# Substitutions in a minibinder against a bacterial NAD(P)H-dependent oxidoreductase

Our target is a bacterial NAD(P)H-dependent oxidoreductase: MKVLVLVGSMRTGSLNRQLAAIAAGMAERAGATVVRADPRAIALPLYDGDVEAAGGLPPAALALAAQIEACDGLLIASPEYNYSVPGVLKNAIDWVSRAKPSPLRGKRALLLSASPSLVGGNRGLWALRMPLEALGVHVFPDMFSLASAHAVLADGALADAALATRLEELIGRWIGEGRRLTTSA

We start from this 64-residue minibinder: MKSPGKITEEDLKGLSPEERRQAIRDHDEDANIEAMLKAPPNSPLFKLAYRKFRALAAARKAAR

Structure prediction before any mutation:
């Protein structure tokens, strides 16, 4: 299974960048081929239908769409901004959805969030499911919300063994399900 | 940032004929995506890499 790791934040040192790096390593150990998108892969101009009509998709949107199309699954680590999807991530989805053929339809996704809050970004992940599922993405039912993430993310690792085990088992189940689906075809 | 290297016989060792074709196709897709990422926007190099990627992606879909 080939997996694209996407971060829903561009800022340096974000908790979701750290979570994404940990999860990418776990996915590799579970036998996935992992591609790590540059955090600035979602740095796209604001979606505008007049821009699309005049010149099609911007080159950065075509490159992101190609990265998604070349993978079987999406491992997304996203913050929650204002109870919802970060604007930059939603904007990237809006552009990618315009690509033909659809790079998103039929892809499998696993959603992760890290936050200093007690809910760990969970509400943002629920909000993210809707556009992805509407675009034909198979979002894994289980998600991972890392609460108090500033206290447990250190030196490129989850400092809590129980949390690390839960995340690794979740990723393993997601990767394992994807292999069965691709091999049964 | 590391670029995809040329695929080698060691990379293909132990693969069936179909597995070898798939591995080569996946590598070639990645090489063209990397070329798109490095090329100036809207340049001839970007457009060529994108066209090559489209052809490989279509071939992969037709093989399923």
């Amino acid at each position: 299974m080939k997996v694209l790791v996407l971060v829903g934040s561009m800022r340096t040192g974000s908790l979701n960048r750290q979570l994404a790096a940990i999860a990418a390593g776990m996915a590799e150990r579970a036998g996935a081929t992992v591609v790590r998108a540059d955090p600035r892969a979602i740095a796209l101009p604001l979606y505008d239908g007049d821009v699309e009509a005049a010149g099609g998709l911007p080159p950065a949107a075509l490159a992101l769409a190609a990265q998604i199309e070349a993978c079987d699954g999406l491992l997304i680590a996203s913050p929650e901004y204002n109870y919802s999807v970060p604007g930059v991530l939603k904007n990237a989805i809006d552009w990618v959805s315009r690509a033909k053929p659809s790079p998103l339809r039929g892809k499998r996704a696993l959603l992760l969030s890290a936050s200093p809050s007690l809910v760990g970004g969970n509400r943002g992940l629920w909000a993210l499911r809707m556009p992805l599922e509407a675009l034909g993405v198979h979002v894994f039912p289980d998600m991972f919300s890392l609460a108090s993430a500033h206290a447990v993310l250190a030196d490129g690792a989850l400092a809590d063994a129980a949390l690390a085990t839960r995340l690794e088992e979740l990723i393993g189940r997601w990767i394992g399900e994807g292999r069965r689906l691709t091999t049964s075809a | 940032m590391k670029s995809p290297g040329k695929i080698t016989e060691e990379d293909l060792k132990g693969l069936s004929p179909e597995e070898r074709r798939q591995a080569i196709r996946d590598h070639d897709e990645d090489a063209n995506i990397e070329a798109m990422l490095k090329a100036p926007p809207n340049s001839p190099l970007f457009k060529l890499a994108y066209r090559k990627f489209r052809a490989l992606a279509a071939a992969r879909k037709a093989a399923r």

Every structure and every effect on binding here is a computed estimate, presumably a reasonable one, and none is measured.

## I33L, F53M and R60H

Our first mutant combines I33L, F53M and R60H, and predicted affinity falls steeply. In the starting binder, Ile33 on helix 1 rests against the target's Ala66 and Gln67. From helix 2, Phe53 covers target Ala66 and Glu69, while Arg60 only grazes Glu69 and Ala70. The mutant cannot be placed reliably on the target. Disturbed packing around Ala66 is plausible, but we cannot single out one substitution.

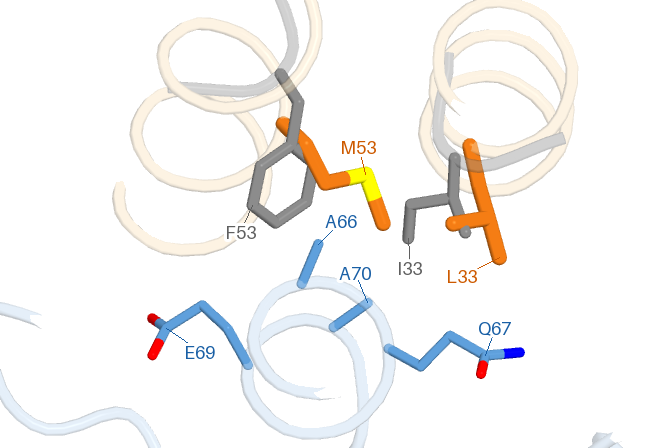
F53M and I33L beside target Ala66, Gln67, Glu69 and Ala70, with old side chains gray, new ones orange and target residues blue. Only one of the repeated predictions is pictured each time, with dashes for its possible hydrogen bonds; the discussion ignores those that don't recur across predictions.

## P41I

P41I is predicted to weaken binding greatly. The binder's Pro41, in the loop between helices 1 and 2, lies against the target's Pro59; with isoleucine, no dependable binding pose emerges. Proline restricts the backbone as well as offering a nonpolar ring, so the loop may need its shape.

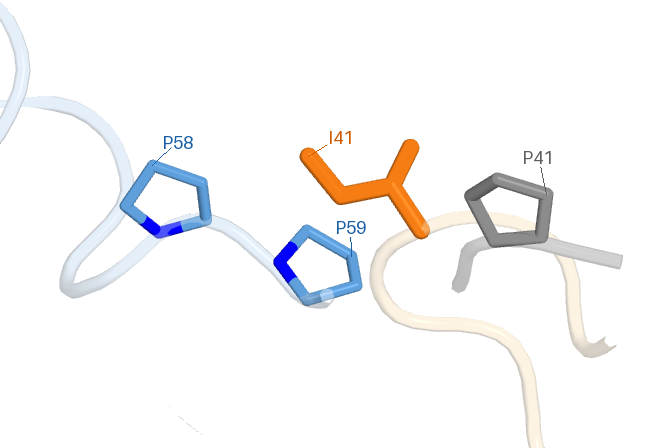
P41I with target Pro58 and Pro59.

## L37Y

With L37Y, predicted affinity falls. Leu37 on the binder's helix 1 contacts the target's Ala63, and the mutant's placement is uncertain. Perhaps a large ring with a polar tip fits poorly this close to the target helix.

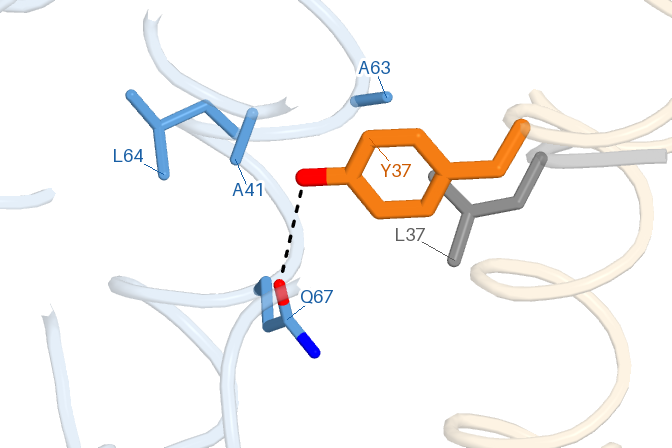
L37Y among target Ala41, Ala63, Leu64 and Gln67.

## Q22R

Next comes Q22R, and predicted affinity rises sharply. Neither glutamine nor arginine at this helix 1 position keeps a consistent contact with the target, so the contacts do not explain the gain. This mutant becomes the incumbent, the best design so far, on which we now build.

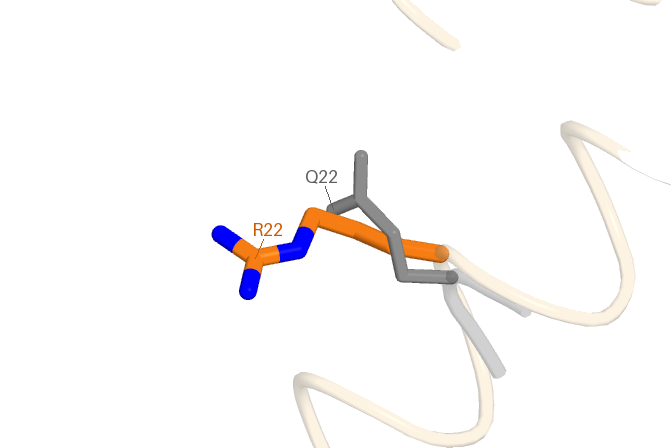
Q22R, with no target residue near enough to be drawn.

## I33F, M36V and N42A

Together, I33F, M36V and N42A are predicted to weaken binding severely. The incumbent's Ile33 meets target Ala66 and Gln67, its Met36 spans target Leu62, Ala63 and Ala66, and its loop residue Asn42 touches target Pro59. The mutant has no trustworthy pose. Adding bulk at one position while shortening two others could spoil the fit, though their separate shares are unknown.

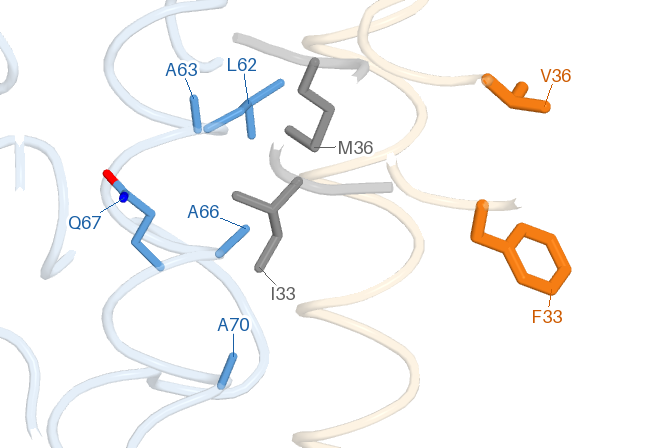
I33F and M36V laid onto the earlier design's pose, with target Leu62, Ala63, Ala66, Gln67 and Ala70.

## Y50R

Predicted affinity falls a long way with Y50R. Tyr50, on the binder's helix 2, leans on the target's Leu62, and with arginine the docking becomes uncertain. A flexible, charged side chain is probably a poor partner for that leucine.

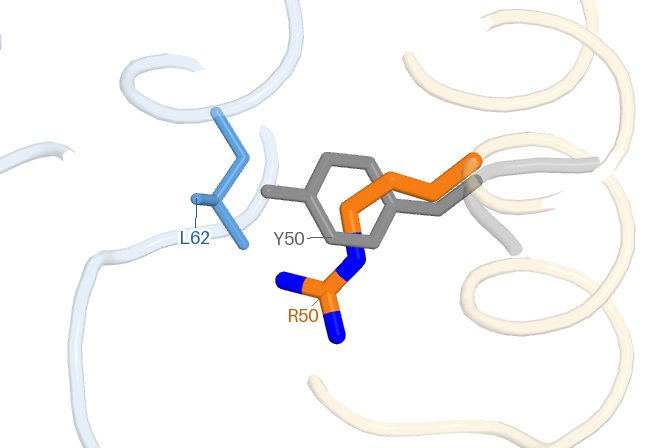
Y50R next to target Leu62.

## R54W

R54W is predicted to weaken binding. Arg54 on the binder's helix 2 forms a salt bridge with the target's Glu69 and lies against its Pro101. Tryptophan touches both but cannot pair charges. Elsewhere, the binder's Arg60 and Lys61 pick up salt bridges to Glu69, and its Phe53 reaches target Ala70. Apparently these do not make up for the arginine.

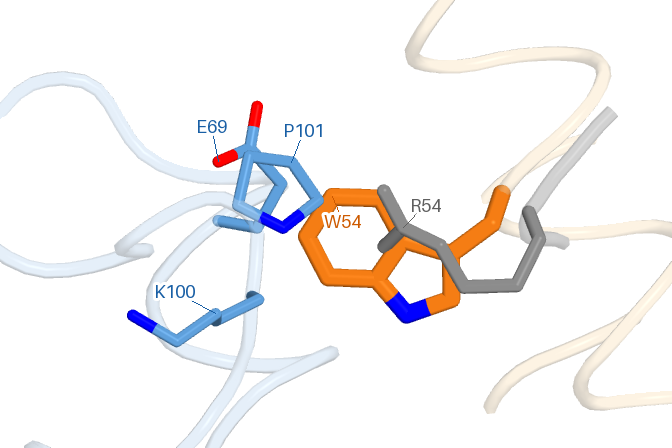
R54W with target Glu69, Lys100 and Pro101.

## P41V

Back in the binder's loop, P41V makes predicted affinity fall sharply. Where proline sat against the target's Pro59, valine leaves us without a reliable complex. Two beta-branched residues now behave alike here, suggesting that nonpolar character alone cannot replace the ring.

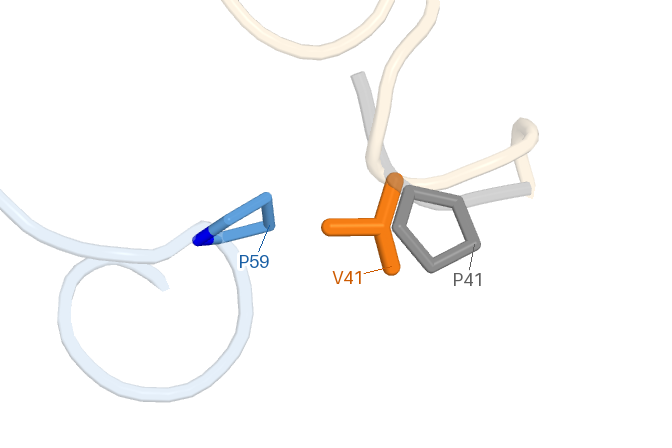
P41V laid onto the earlier design's pose, beside target Pro59.

## R54I

For R54I, the prediction is much weaker binding. Isoleucine holds neither of arginine's target partners, Glu69 and Pro101, although the binder's Phe53, Arg60 and Lys61 gain the same contacts as with R54W. Tryptophan at least kept the packing, which may be why it costs less.

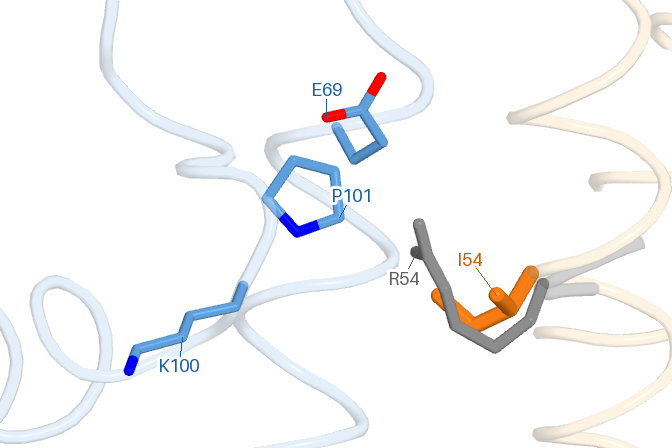
R54I with target Glu69, Lys100 and Pro101.

## M36L

With M36L, predicted affinity falls heavily. Leucine keeps the target's Leu62 and Ala63 but misses Ala66, and the binder shifts. Its Asp30 and Arg54 lose their salt bridges to target Lys2 and Glu69, and its Asn42 moves from target Pro59 to Gly55. New packing of binder Glu29 on target Ala70, and binder Leu37 on target Ala63, does not compensate. Methionine's long, unbranched chain may help seat the whole helix.

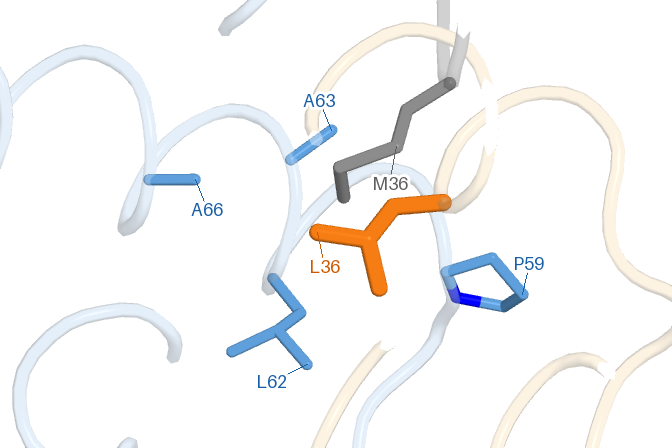
M36L among target Pro59, Leu62, Ala63 and Ala66.

## F53I

F53I is predicted to weaken binding drastically. The binder's Phe53 lies over target Ala66 and Glu69, whereas the isoleucine mutant finds no convincing pose. Alanine leaves room on a helix surface, and a broad ring probably covers it better than a shorter, branched chain.

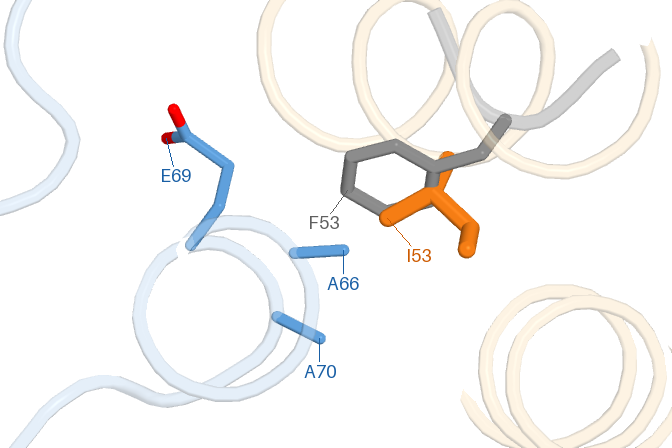
F53I facing target Ala66, Glu69 and Ala70.

## E29M

With E29M, predicted affinity rises. Glu29 on the binder's helix 1 only brushes the target's Ala70, while methionine settles against it. A nonpolar chain likely suits alanine's methyl group better than a carboxylate does. The gain comes even though the binder's Arg60 now approaches the target's similarly charged Lys107. E29M joins Q22R in the incumbent.

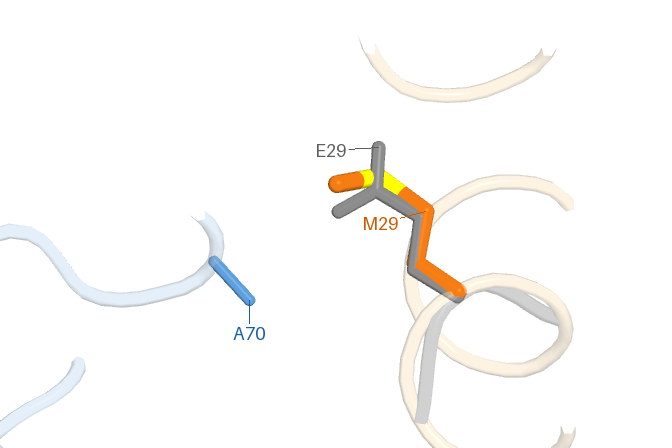
E29M beside target Ala70.

## D30W

D30W leaves predicted affinity essentially unchanged. Asp30 on the binder's helix 1 pairs with the target's Lys2; tryptophan instead spreads across target Lys2, Val35, Gln67, Ala70 and Cys71. The wider packing seems to trade evenly against the salt bridge, and the incumbent keeps Asp30.

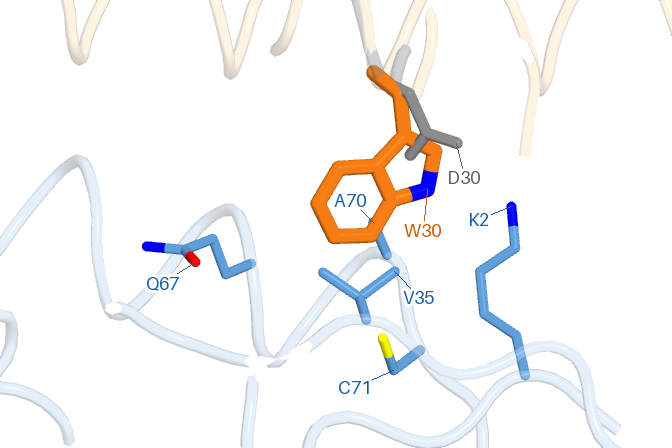
D30W with target Lys2, Val35, Gln67, Ala70 and Cys71.

## F46L

F46L brings a large fall in predicted affinity. Phe46 on the binder's helix 2 contacts both Pro59 and Leu62 of the target, and with leucine the binder's position is uncertain. Both side chains are hydrophobic, so the ring's size and flatness presumably matter.

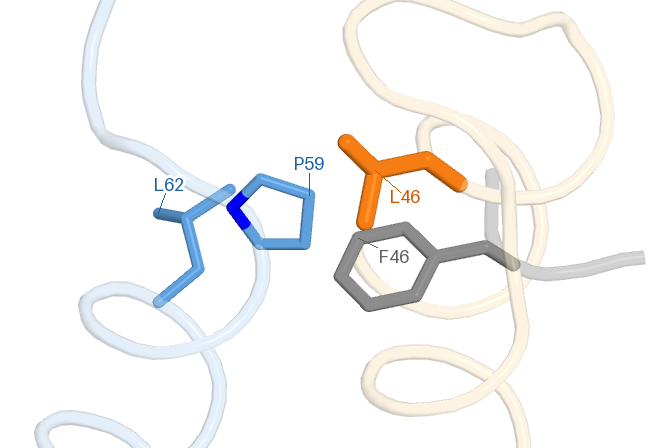
F46L near target Pro59 and Leu62.

## P4V, R54Q and K61R

The combination of P4V, R54Q and K61R is predicted to strengthen binding. Binder position 4, in a loop, has no lasting target contact before or after. On helix 2, Gln54 gives up the salt bridge to target Glu69. Arg61 forms one, where the incumbent's lysine had no regular partner, and it also lies against target Pro101 and hydrogen-bonds to the backbone of target Ser102.

Meanwhile, the binder's Arg60 pairs with target Asp72, and its Arg64 comes near the positive charge of target Lys107. Arg61 appears to take over the role of Arg54, but no mutant isolates that effect. All three substitutions enter the incumbent.

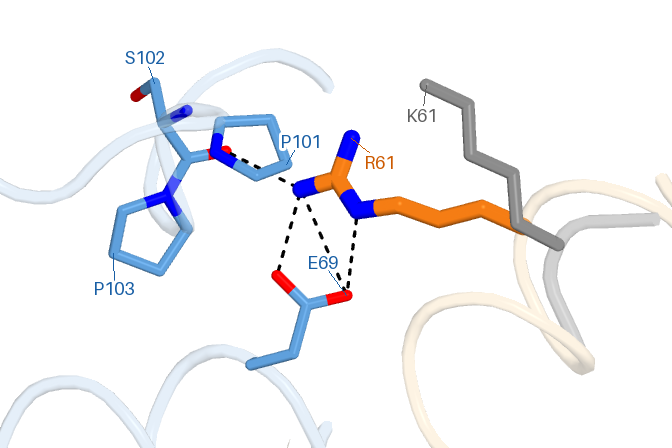
K61R with target Glu69, Pro101, Ser102 and Pro103.

## M29E

M29E restores the original glutamate, and predicted affinity falls steeply. Packing against the target's Ala70 dwindles to a light touch. The binder's Arg60 switches its salt bridge from target Asp72 to Glu69, and its Arg64 leaves target Lys107. We now have evidence in two backgrounds that Ala70 prefers methionine to glutamate as a neighbor.

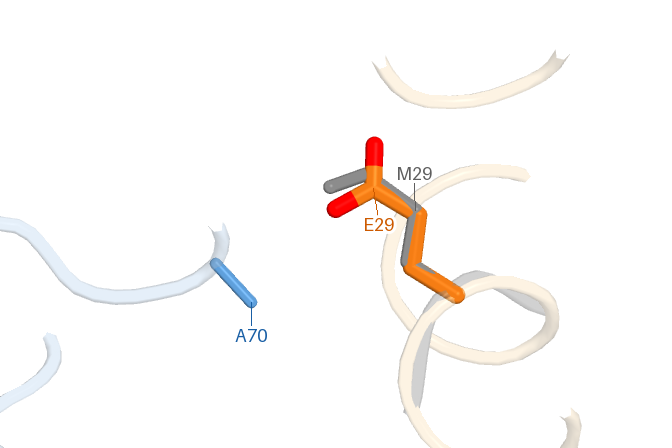
M29E beside target Ala70.

## M36I

M36I is predicted to weaken binding. Of methionine's target partners, Leu62, Ala63 and Ala66, isoleucine retains only Ala63. The binder's Ile33 and Leu37 gain contacts with target Ala70 and Gln67, respectively, while its Arg60 loses both the bridge to target Asp72 and its proximity to Lys107. As with leucine, a branched chain seems to lack the necessary reach.

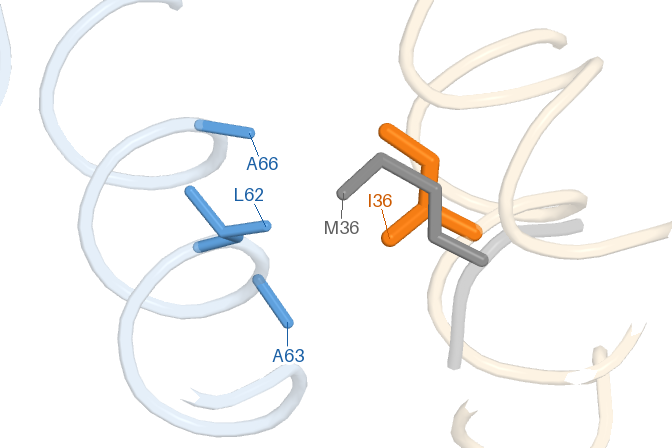
M36I with target Leu62, Ala63 and Ala66.

## P4V, Q22R, E29M, R54Q and K61R together

The best design overall carries these five substitutions. Its predicted affinity is far above that of the start, and its interface is modelled with confidence.

Here is its sequence: MKSVGKITEEDLKGLSPEERRRAIRDHDMDANIEAMLKAPPNSPLFKLAYRKFQALAAARRAAR

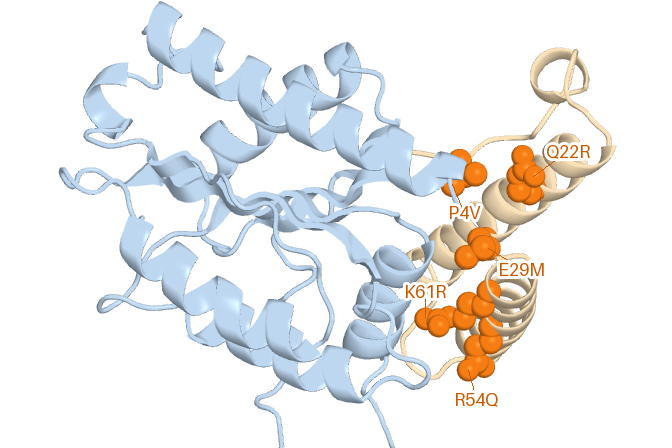
The whole final complex, with the target pale blue, the binder pale orange and side chains that differ from the start as orange spheres.

So what does this target want? The predictions favor closely fitted nonpolar side chains along its helix from Pro59 to Ala70. The binder supplies Met29, Ile33 and Met36 from helix 1, Pro41 from the loop, and the aromatic rings of Phe46, Tyr50 and Phe53 from helix 2. The case for Ile33, like that for the loop's Asn42, is less direct, since neither is changed alone.

Beside that patch, they favor an arginine reaching target Glu69 and Pro101, from binder position 54 or, in the best design, 61, with binder Arg60 pairing with target Asp72. Binder position 30 accepts either aspartate or tryptophan opposite target Lys2.

The predictions argue against branched replacements for the binder's Met36 or Pro41, giving up its three aromatic rings, tyrosine at 37, glutamate at 29, and removing Arg54 with nothing to take over both of its contacts.